# Shaping a nanobody against a VapC family toxin

The target is a type II toxin-antitoxin system VapC family toxin from Phascolarctobacterium.

Target sequence: MKLLLDTHILLWAITNDQELTETTKELILCADNDIYFSIISVWEVQLKHLAHPKALPIDGEQFASYCKDSGFKCLPLNCKPIFLLKKLRRKQESAPHKDPFDRLLICQALDENMLFITHDHLLNDYDVANVVSV

Starting nanobody, numbered sequentially rather than by an antibody scheme: QVQLVESGGGSAQPGGSLRLSCAVSGSRLPIYAMGWFRQAPGKQRELVARIKGIEGTTNYADSVKGRFTISRDNGWNTVYLQSNSLKPEDSAVYYCNVLESHLVRGVESNYWGQGTQVTVSS

Predicted complex (target, then binder):
């Protein structure tokens, strides 16, 4: 299966962090799964590092390098996922989730026929079939 | 090859301060944890302070809480131990410790410095 990991899961995976669940480790280590990281996640890490270097001590260049060293495939960004944002709907409009990185990652996974693997259960509120919370 | 170089040890009087530093070079894998251990003569090596994970979660031995502060630089190249209100029982050889961990490669490696002596006496 083609799996796009969210930024937090990628950060935990490249450092073997205790926050990784056993289910997530099994998904990453399964030989039948192709693991992807998005340029969107590289951008998110770079911005967060520049804003809060003590909270996130690696920059986007180190992040991308560690992902590649782990055998994760880089997913470039084109315009089509951006255009899909206008069609992305929540099942209930009462939930306040506005993270632009998460929304664009969901759309990119949709465009590429990937499952989006996330630690954020609030993302299950989107009206899409490809989000898997772990 | 990973190398750890400690500095900042030496002699202090009771109530004094020392700042220990450990420079890390040659690391090719992400560093998960960095810390300081100490060993007094005739005693087992014990944890003093550790900082771990992306979030920088800290742990301290009860004997140093409120007096010692661990921190690290951006990029995980240097770990520090600010040791305030020093007591004679803090006298020991202090060792820097670094843990590399990589999920997909299945690697966990502990690295230790050579140690730096801290002596607190009147």
């Amino acid at each position: 299966m083609k799996l796009l990991l969210d930024t937090h899961i990628l950060l935990w995976a490249i450092t073997n962090d205790q926050e990784l669940t056993e289910t997530t480790k099994e998904l990453i280590l399964c030989a039948d799964n192709d693991i992807y990281f998005s340029i969107i996640s590289v951008w998110e890490v770079q911005l967060k590092h520049l804003a809060h270097p003590k909270a996130l001590p690696i920059d986007g260049e180190q992040f991308a390098s560690y992902c590649k060293d782990s055998g994760f495939k880089c997913l470039p960004l084109n315009c089509k996922p951006i255009f899909l944002l206008k069609k992305l709907r929540r099942k209930q409009e009462s939930a306040p989730h506005k993270d632009p990185f998460d929304r664009l990652l969901i759309c990119q996974a949709l465009d590429e026929n990937m499952l989006f693997i996330t630690h954020d259960h609030l993302l299950n509120d989107y009206d899409v079939a490809n989000v898997v919370s772990v | 090859q990973v190398q750890l170089v400690e500095s900042g040890g030496g002699s202090a009087q009771p109530g004094g301060s020392l700042r220990l530093s450990c420079a890390v070079s040659g690391s090719r894998l992400p560093i998960y944890a960095m810390g300081w251990f100490r060993q007094a003569p005739g005693k087992q090596r014990e944890l003093v302070a550790r900082i771990k994970g992306i979030e920088g979660t800290t742990n301290y031995a009860d004997s140093v809480k409120g007096r010692f502060t661990i921190s690290r630089d951006n990029g995980w190249n240097t770990v520090y131990l600010q040791s305030n209100s020093l007591k004679p029982e803090d006298s020991a050889v202090y060792y820097c410790n670094v843990l590399e961990s990589h999920l997909v490669r299945g690697v966990e490696s502990n690295y230790w410095g050579q140690g730096t002596q801290v002596t607190v006496s009147s």

All structures and outcomes here are computed, not measured, and reflect how a predictive model judges each variant's interface.

## The CDR2 and CDR1 loops

The first round makes E55→D in the binder's CDR2, where the glutamate only grazes the target's A55. The variant ranks higher and becomes the working design. D55 also grazes that alanine, but binder K52 gains a salt bridge to target D17 and binder R72 a hydrogen bond to the backbone of target K54, while binder W76 leaves target T15. The shorter side chain may let its neighbours settle into better polar pairings.

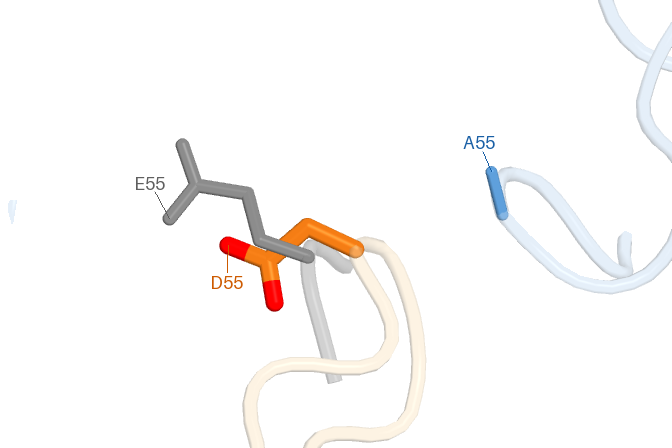
E55→D beside target A55, with the old side chain in gray, the new one in orange and target residues in blue. In every panel, a dashed line is a polar contact in that particular model; the discussion ignores those that don't recur across predictions.

Next comes P30→A in CDR1, replacing a proline that rests against the target's I14, T15 and Y66. The calculation disfavors it, so proline stays. No reliable pose emerges, but the ring plausibly supplies both nonpolar contact and loop rigidity.

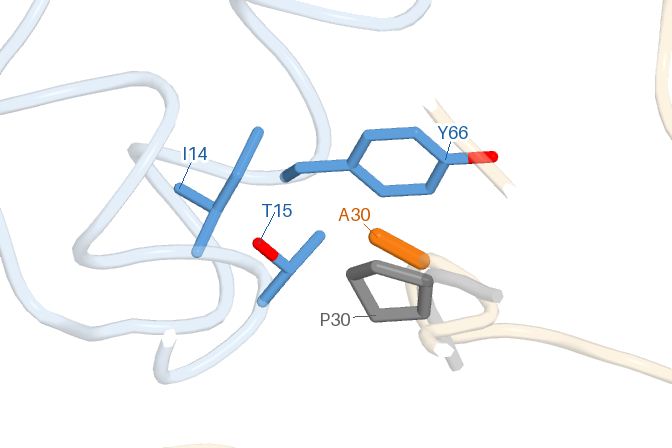
P30→A with target I14, T15 and Y66.

G56→I adds a side chain to a CDR2 glycine that hardly reaches the target's A55. The modelled interface improves, and the mutation is carried forward. I56 now lies against that alanine, probably a useful pairing of two nonpolar groups. Binder Y32 also gains packing with target N16 and Q18, although binder D55 ends up near the like-charged target D17.

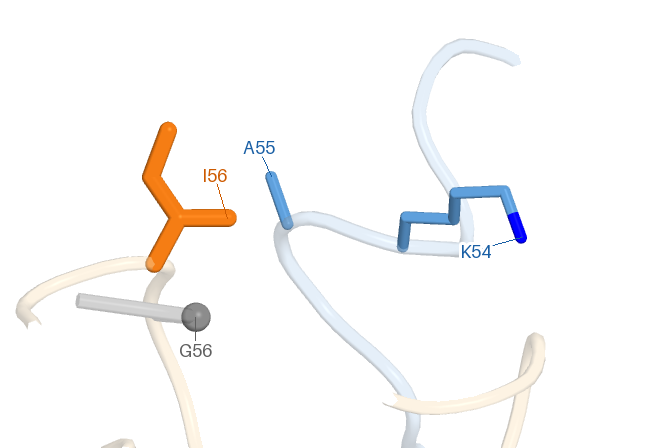
G56→I with target K54 and A55.

I54→W puts a large aromatic ring in CDR2, where isoleucine contacts the target's L11 and T15. It ranks far lower. The tryptophan reaches target L11, W12 and L56, but CDR1 contacts shift: binder P30 loses target T15, and binder Y32 picks it up while losing target N16 and a hydrogen bond to target Q18. Fitting the extra bulk seems to disturb the adjacent loop.

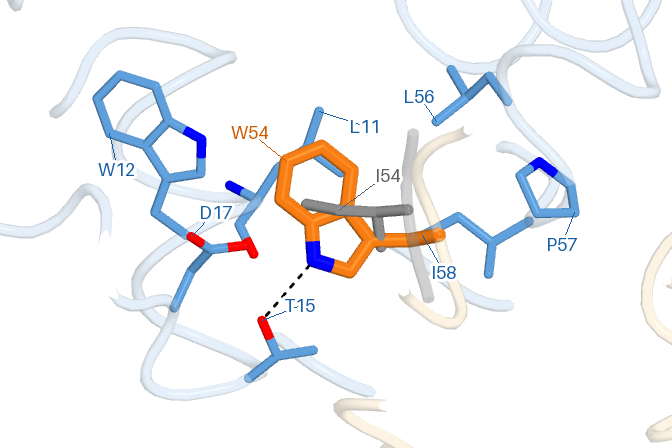
I54→W among target L11, W12, T15, D17, L56, P57 and I58.

## CDR3 and the margins of the site

In CDR3, V104→K swaps a valine lying against the target's F72 for a long, charged residue. This is computed to be unfavorable. The lysine meets target I28 and S70 instead, and the largely nonpolar surroundings probably compensate poorly for taking its charge out of water.

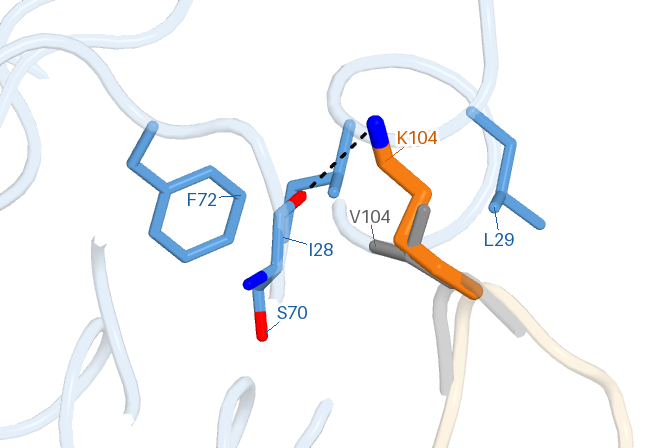
V104→K with target I28, L29, S70 and F72.

G53→Y changes a CDR2 glycine that only brushes the target's P57. The modelled interface deteriorates sharply. Tyrosine skims target P57, I58, Q62 and Y66 without settling on any, while binder Y32 loses contacts with target N16 and Q18, and binder N74 loses target P53. The loop may need glycine's small size or unusual backbone freedom.

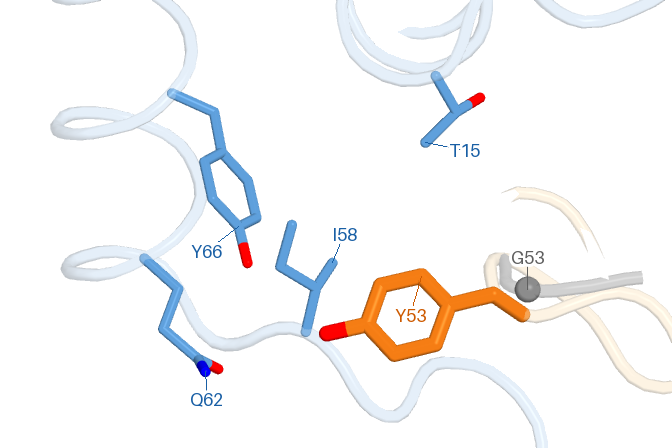
G53→Y with target T15, I58, Q62 and Y66.

I31→G removes a CDR1 side chain that has only marginal contact with the target's T15. The calculation strongly disfavors it and cannot place the binder with confidence. Direct contacts do not explain this, though isoleucine may help hold CDR1 in shape.

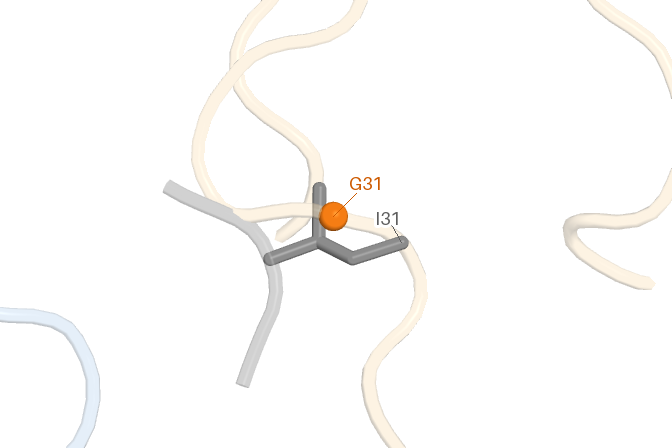
I31→G, with no target residue close enough to draw.

## Around the target's N16 and D17

D55→S takes away the CDR2 negative charge that sits close to the target's D17. The variant ranks much lower. Serine lightly touches target W12 and D17, and binder I54 gains contact with target L56 and a backbone hydrogen bond to target D17. However, binder K52 loses its salt bridge, and binder R72 lets go of target K54 and P57. Aspartate apparently supports an arrangement worth more than any repulsion it causes.

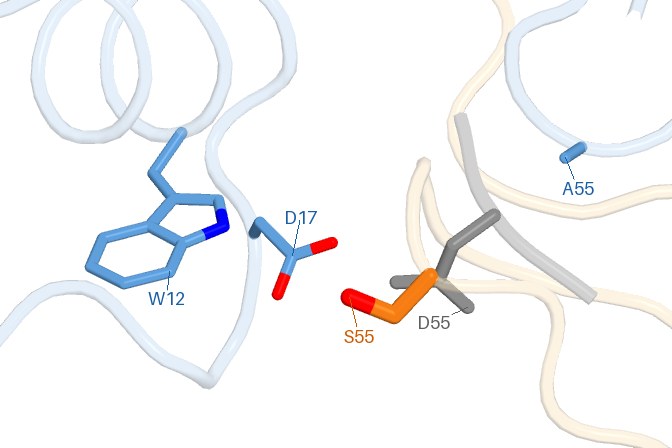
D55→S with target W12, D17 and A55.

S101→N enlarges a CDR3 serine that hydrogen bonds to the target's N16. The ranking is essentially unchanged, and the working design keeps serine. Asparagine preserves the bond and adds packing there, while binder H102 gains a hydrogen bond to target S70 and binder Y32 loses target N16. The gains and the loss may simply offset each other.

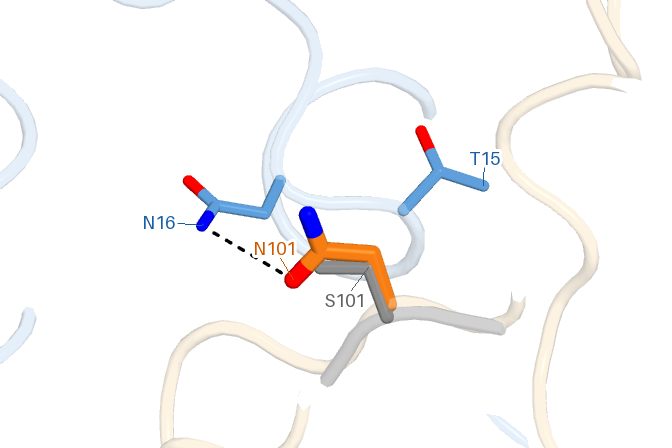
S101→N with target T15 and N16.

K52→Y replaces the CDR2 lysine that forms the salt bridge with the target's D17. It is computed to be highly unfavorable. There is no dependable pose to inspect, but a neutral ring cannot supply that charge pairing, which is the likely cost.

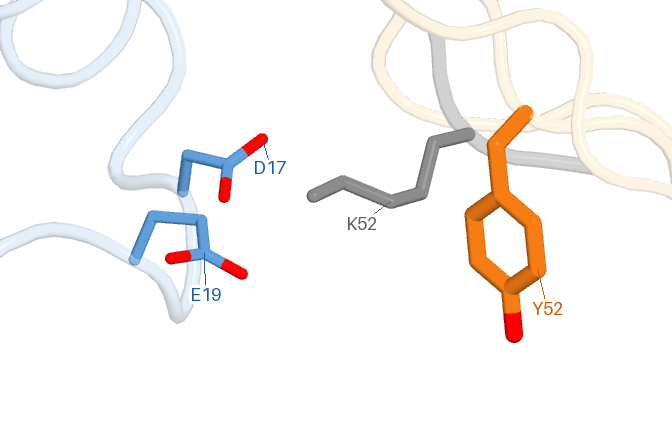
K52→Y with target D17 and E19.

S101→H returns to the CDR3 serine bonded to the target's N16, this time with a ring. The modelled interface holds about level, and serine again stays. Histidine leans on target N16 without the hydrogen bond, while binder Y32 loses packing with target N16 and Q18, and binder V104 with target F72. That particular hydrogen bond therefore looks dispensable.

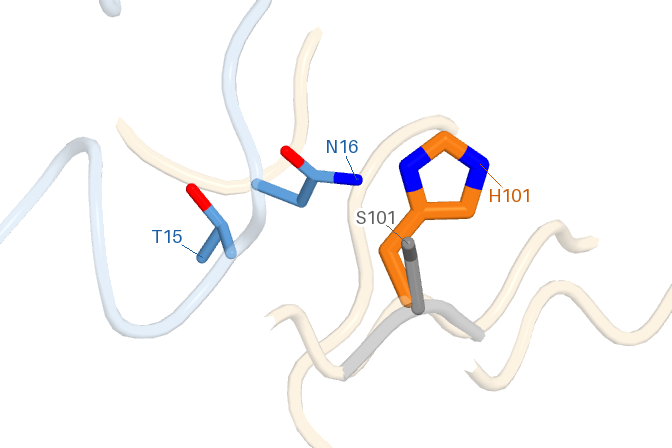
S101→H with target T15 and N16.

Y32→E puts an acid in CDR1, where tyrosine lies across the target's N16, D17 and Q18 and hydrogen bonds to the last of these. The calculation favors it, and it joins the working design. Glutamate keeps only the contact with target N16, but binder K52 now also packs against target D17, and binder W76 regains target T15. Binder V104 loses target F72. Removing the bulky ring may let nearby residues fit more closely, and the contacts show no clear role for the new charge.

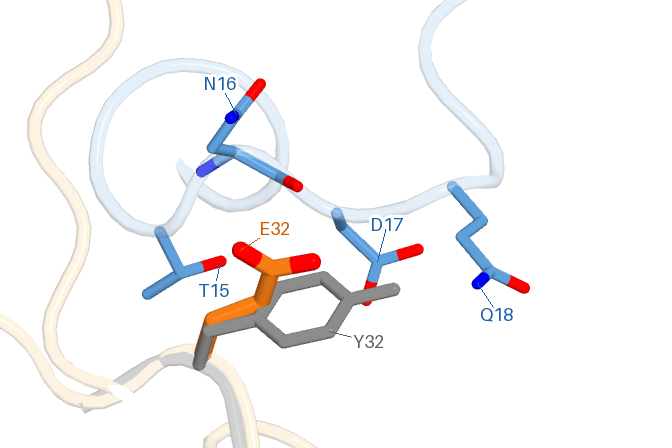
Y32→E with target T15, N16, D17 and Q18.

## Facing the target's T15 and P57

G53→N tries a modest polar side chain at the CDR2 glycine that just reaches the target's P57. It ranks far lower and yields no trustworthy pose. Since asparagine and tyrosine both fare badly, the position probably needs glycine's backbone geometry or has little room for a side chain.

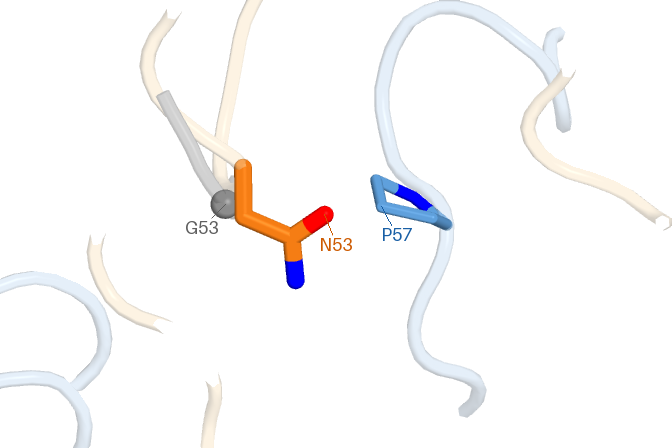
G53→N beside target P57.

I54→M substitutes a flexible, unbranched chain for the CDR2 isoleucine, which now sits against the target's L11, W12 and T15. The modelled interface deteriorates. Methionine keeps target L11 and T15 and adds I14 and I58, but gives up W12. Together with the larger setback from tryptophan, this suggests that a compact, branched shape matters beyond hydrophobicity alone.

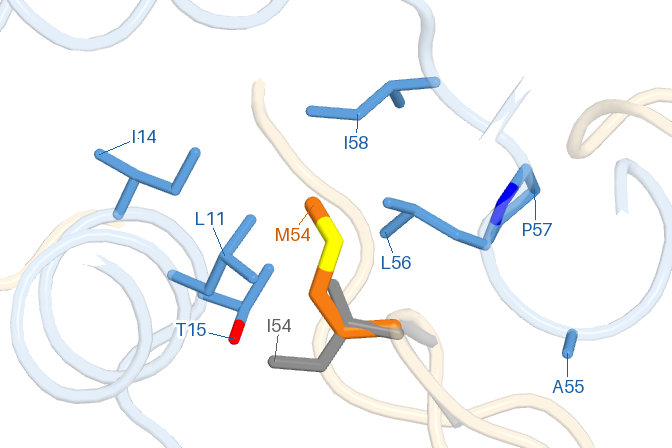
I54→M among target L11, I14, T15, A55, L56, P57 and I58.

I31→Y enlarges the CDR1 isoleucine that scarcely meets the target's T15. The mutation is strongly disfavored by the calculation, and the binder's placement becomes uncertain. With both glycine and tyrosine poorly tolerated, a role for isoleucine in supporting the loop looks more plausible.

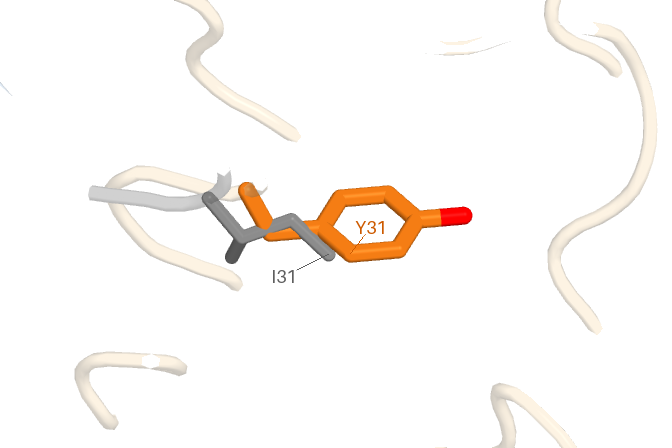
I31→Y, with no target residue near enough to show.

## Acidic residues of CDR2 and CDR3

D55→R reverses the charge of the CDR2 aspartate, which lies near the target's D17 and now shares a backbone-to-backbone hydrogen bond with target A55. This is computed to be very unfavorable, with no convincing pose. Arginine could in principle pair with target D17, but it may crowd or repel binder K52. Aspartate has now outranked glutamate, serine and arginine, hinting that both its length and its charge matter.

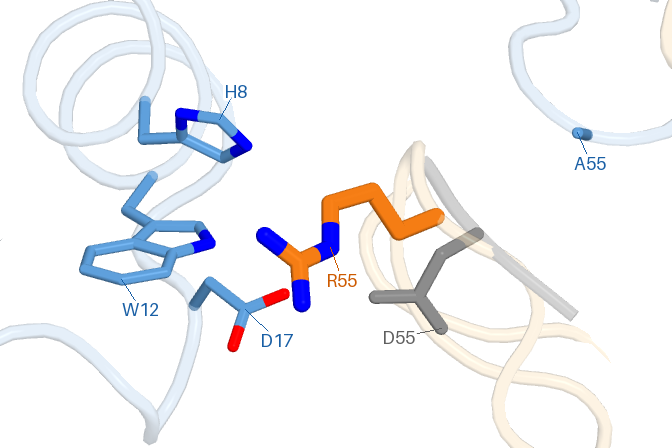
D55→R with target H8, W12, D17 and A55.

E108→L exchanges a CDR3 glutamate, hydrogen bonded to the target's N16, for a nonpolar residue. The variant ranks much lower and cannot be positioned reliably. Leucine's side chain cannot make that bond, and losing the acid may also alter the shape of CDR3.

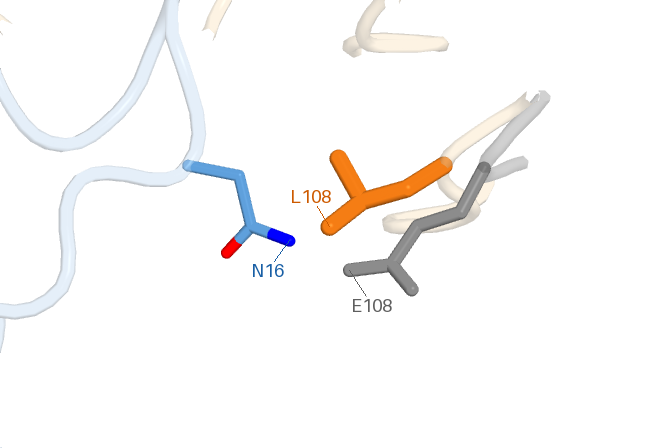
E108→L laid onto the earlier design's pose, beside target N16.

## The whole interface

The best design overall carries E55→D/G56→I/Y32→E. It ranks far higher than the starting nanobody, and its interface is predicted with moderate confidence.

Final sequence: QVQLVESGGGSAQPGGSLRLSCAVSGSRLPIEAMGWFRQAPGKQRELVARIKGIDITTNYADSVKGRFTISRDNGWNTVYLQSNSLKPEDSAVYYCNVLESHLVRGVESNYWGQGTQVTVSS

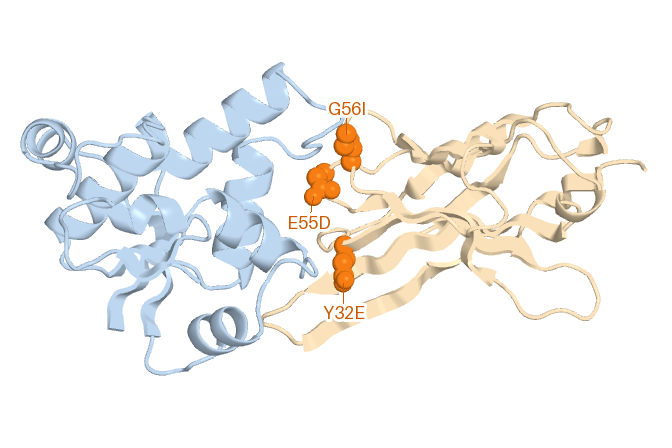
The final complex, with the target in pale blue, the binder in pale orange and the side chains that differ from the start as orange spheres.

The predictions favor compact nonpolar side chains over much of this site: binder P30 against target I14, T15 and Y66, binder I54 against target L11, W12 and T15, binder I56 on target A55, and valine over lysine at binder position 104. Binder W76 and L103 also make broad contacts, though no round tests them.

On the polar side, they favor binder K52 paired with target D17, a short acid at binder position 55, and binder E108 hydrogen bonded to target N16. Glutamate is preferred to tyrosine at binder position 32, while position 101 accepts serine, asparagine or histidine about equally.

Within the binder, the predictions argue against replacing G53 or I31, however little they touch the target, and against longer or bulkier residues at position 54. They also disfavor removing the charge at positions 52, 55 or 108, or reversing it at 55, even though that aspartate looks mismatched beside the target's D17.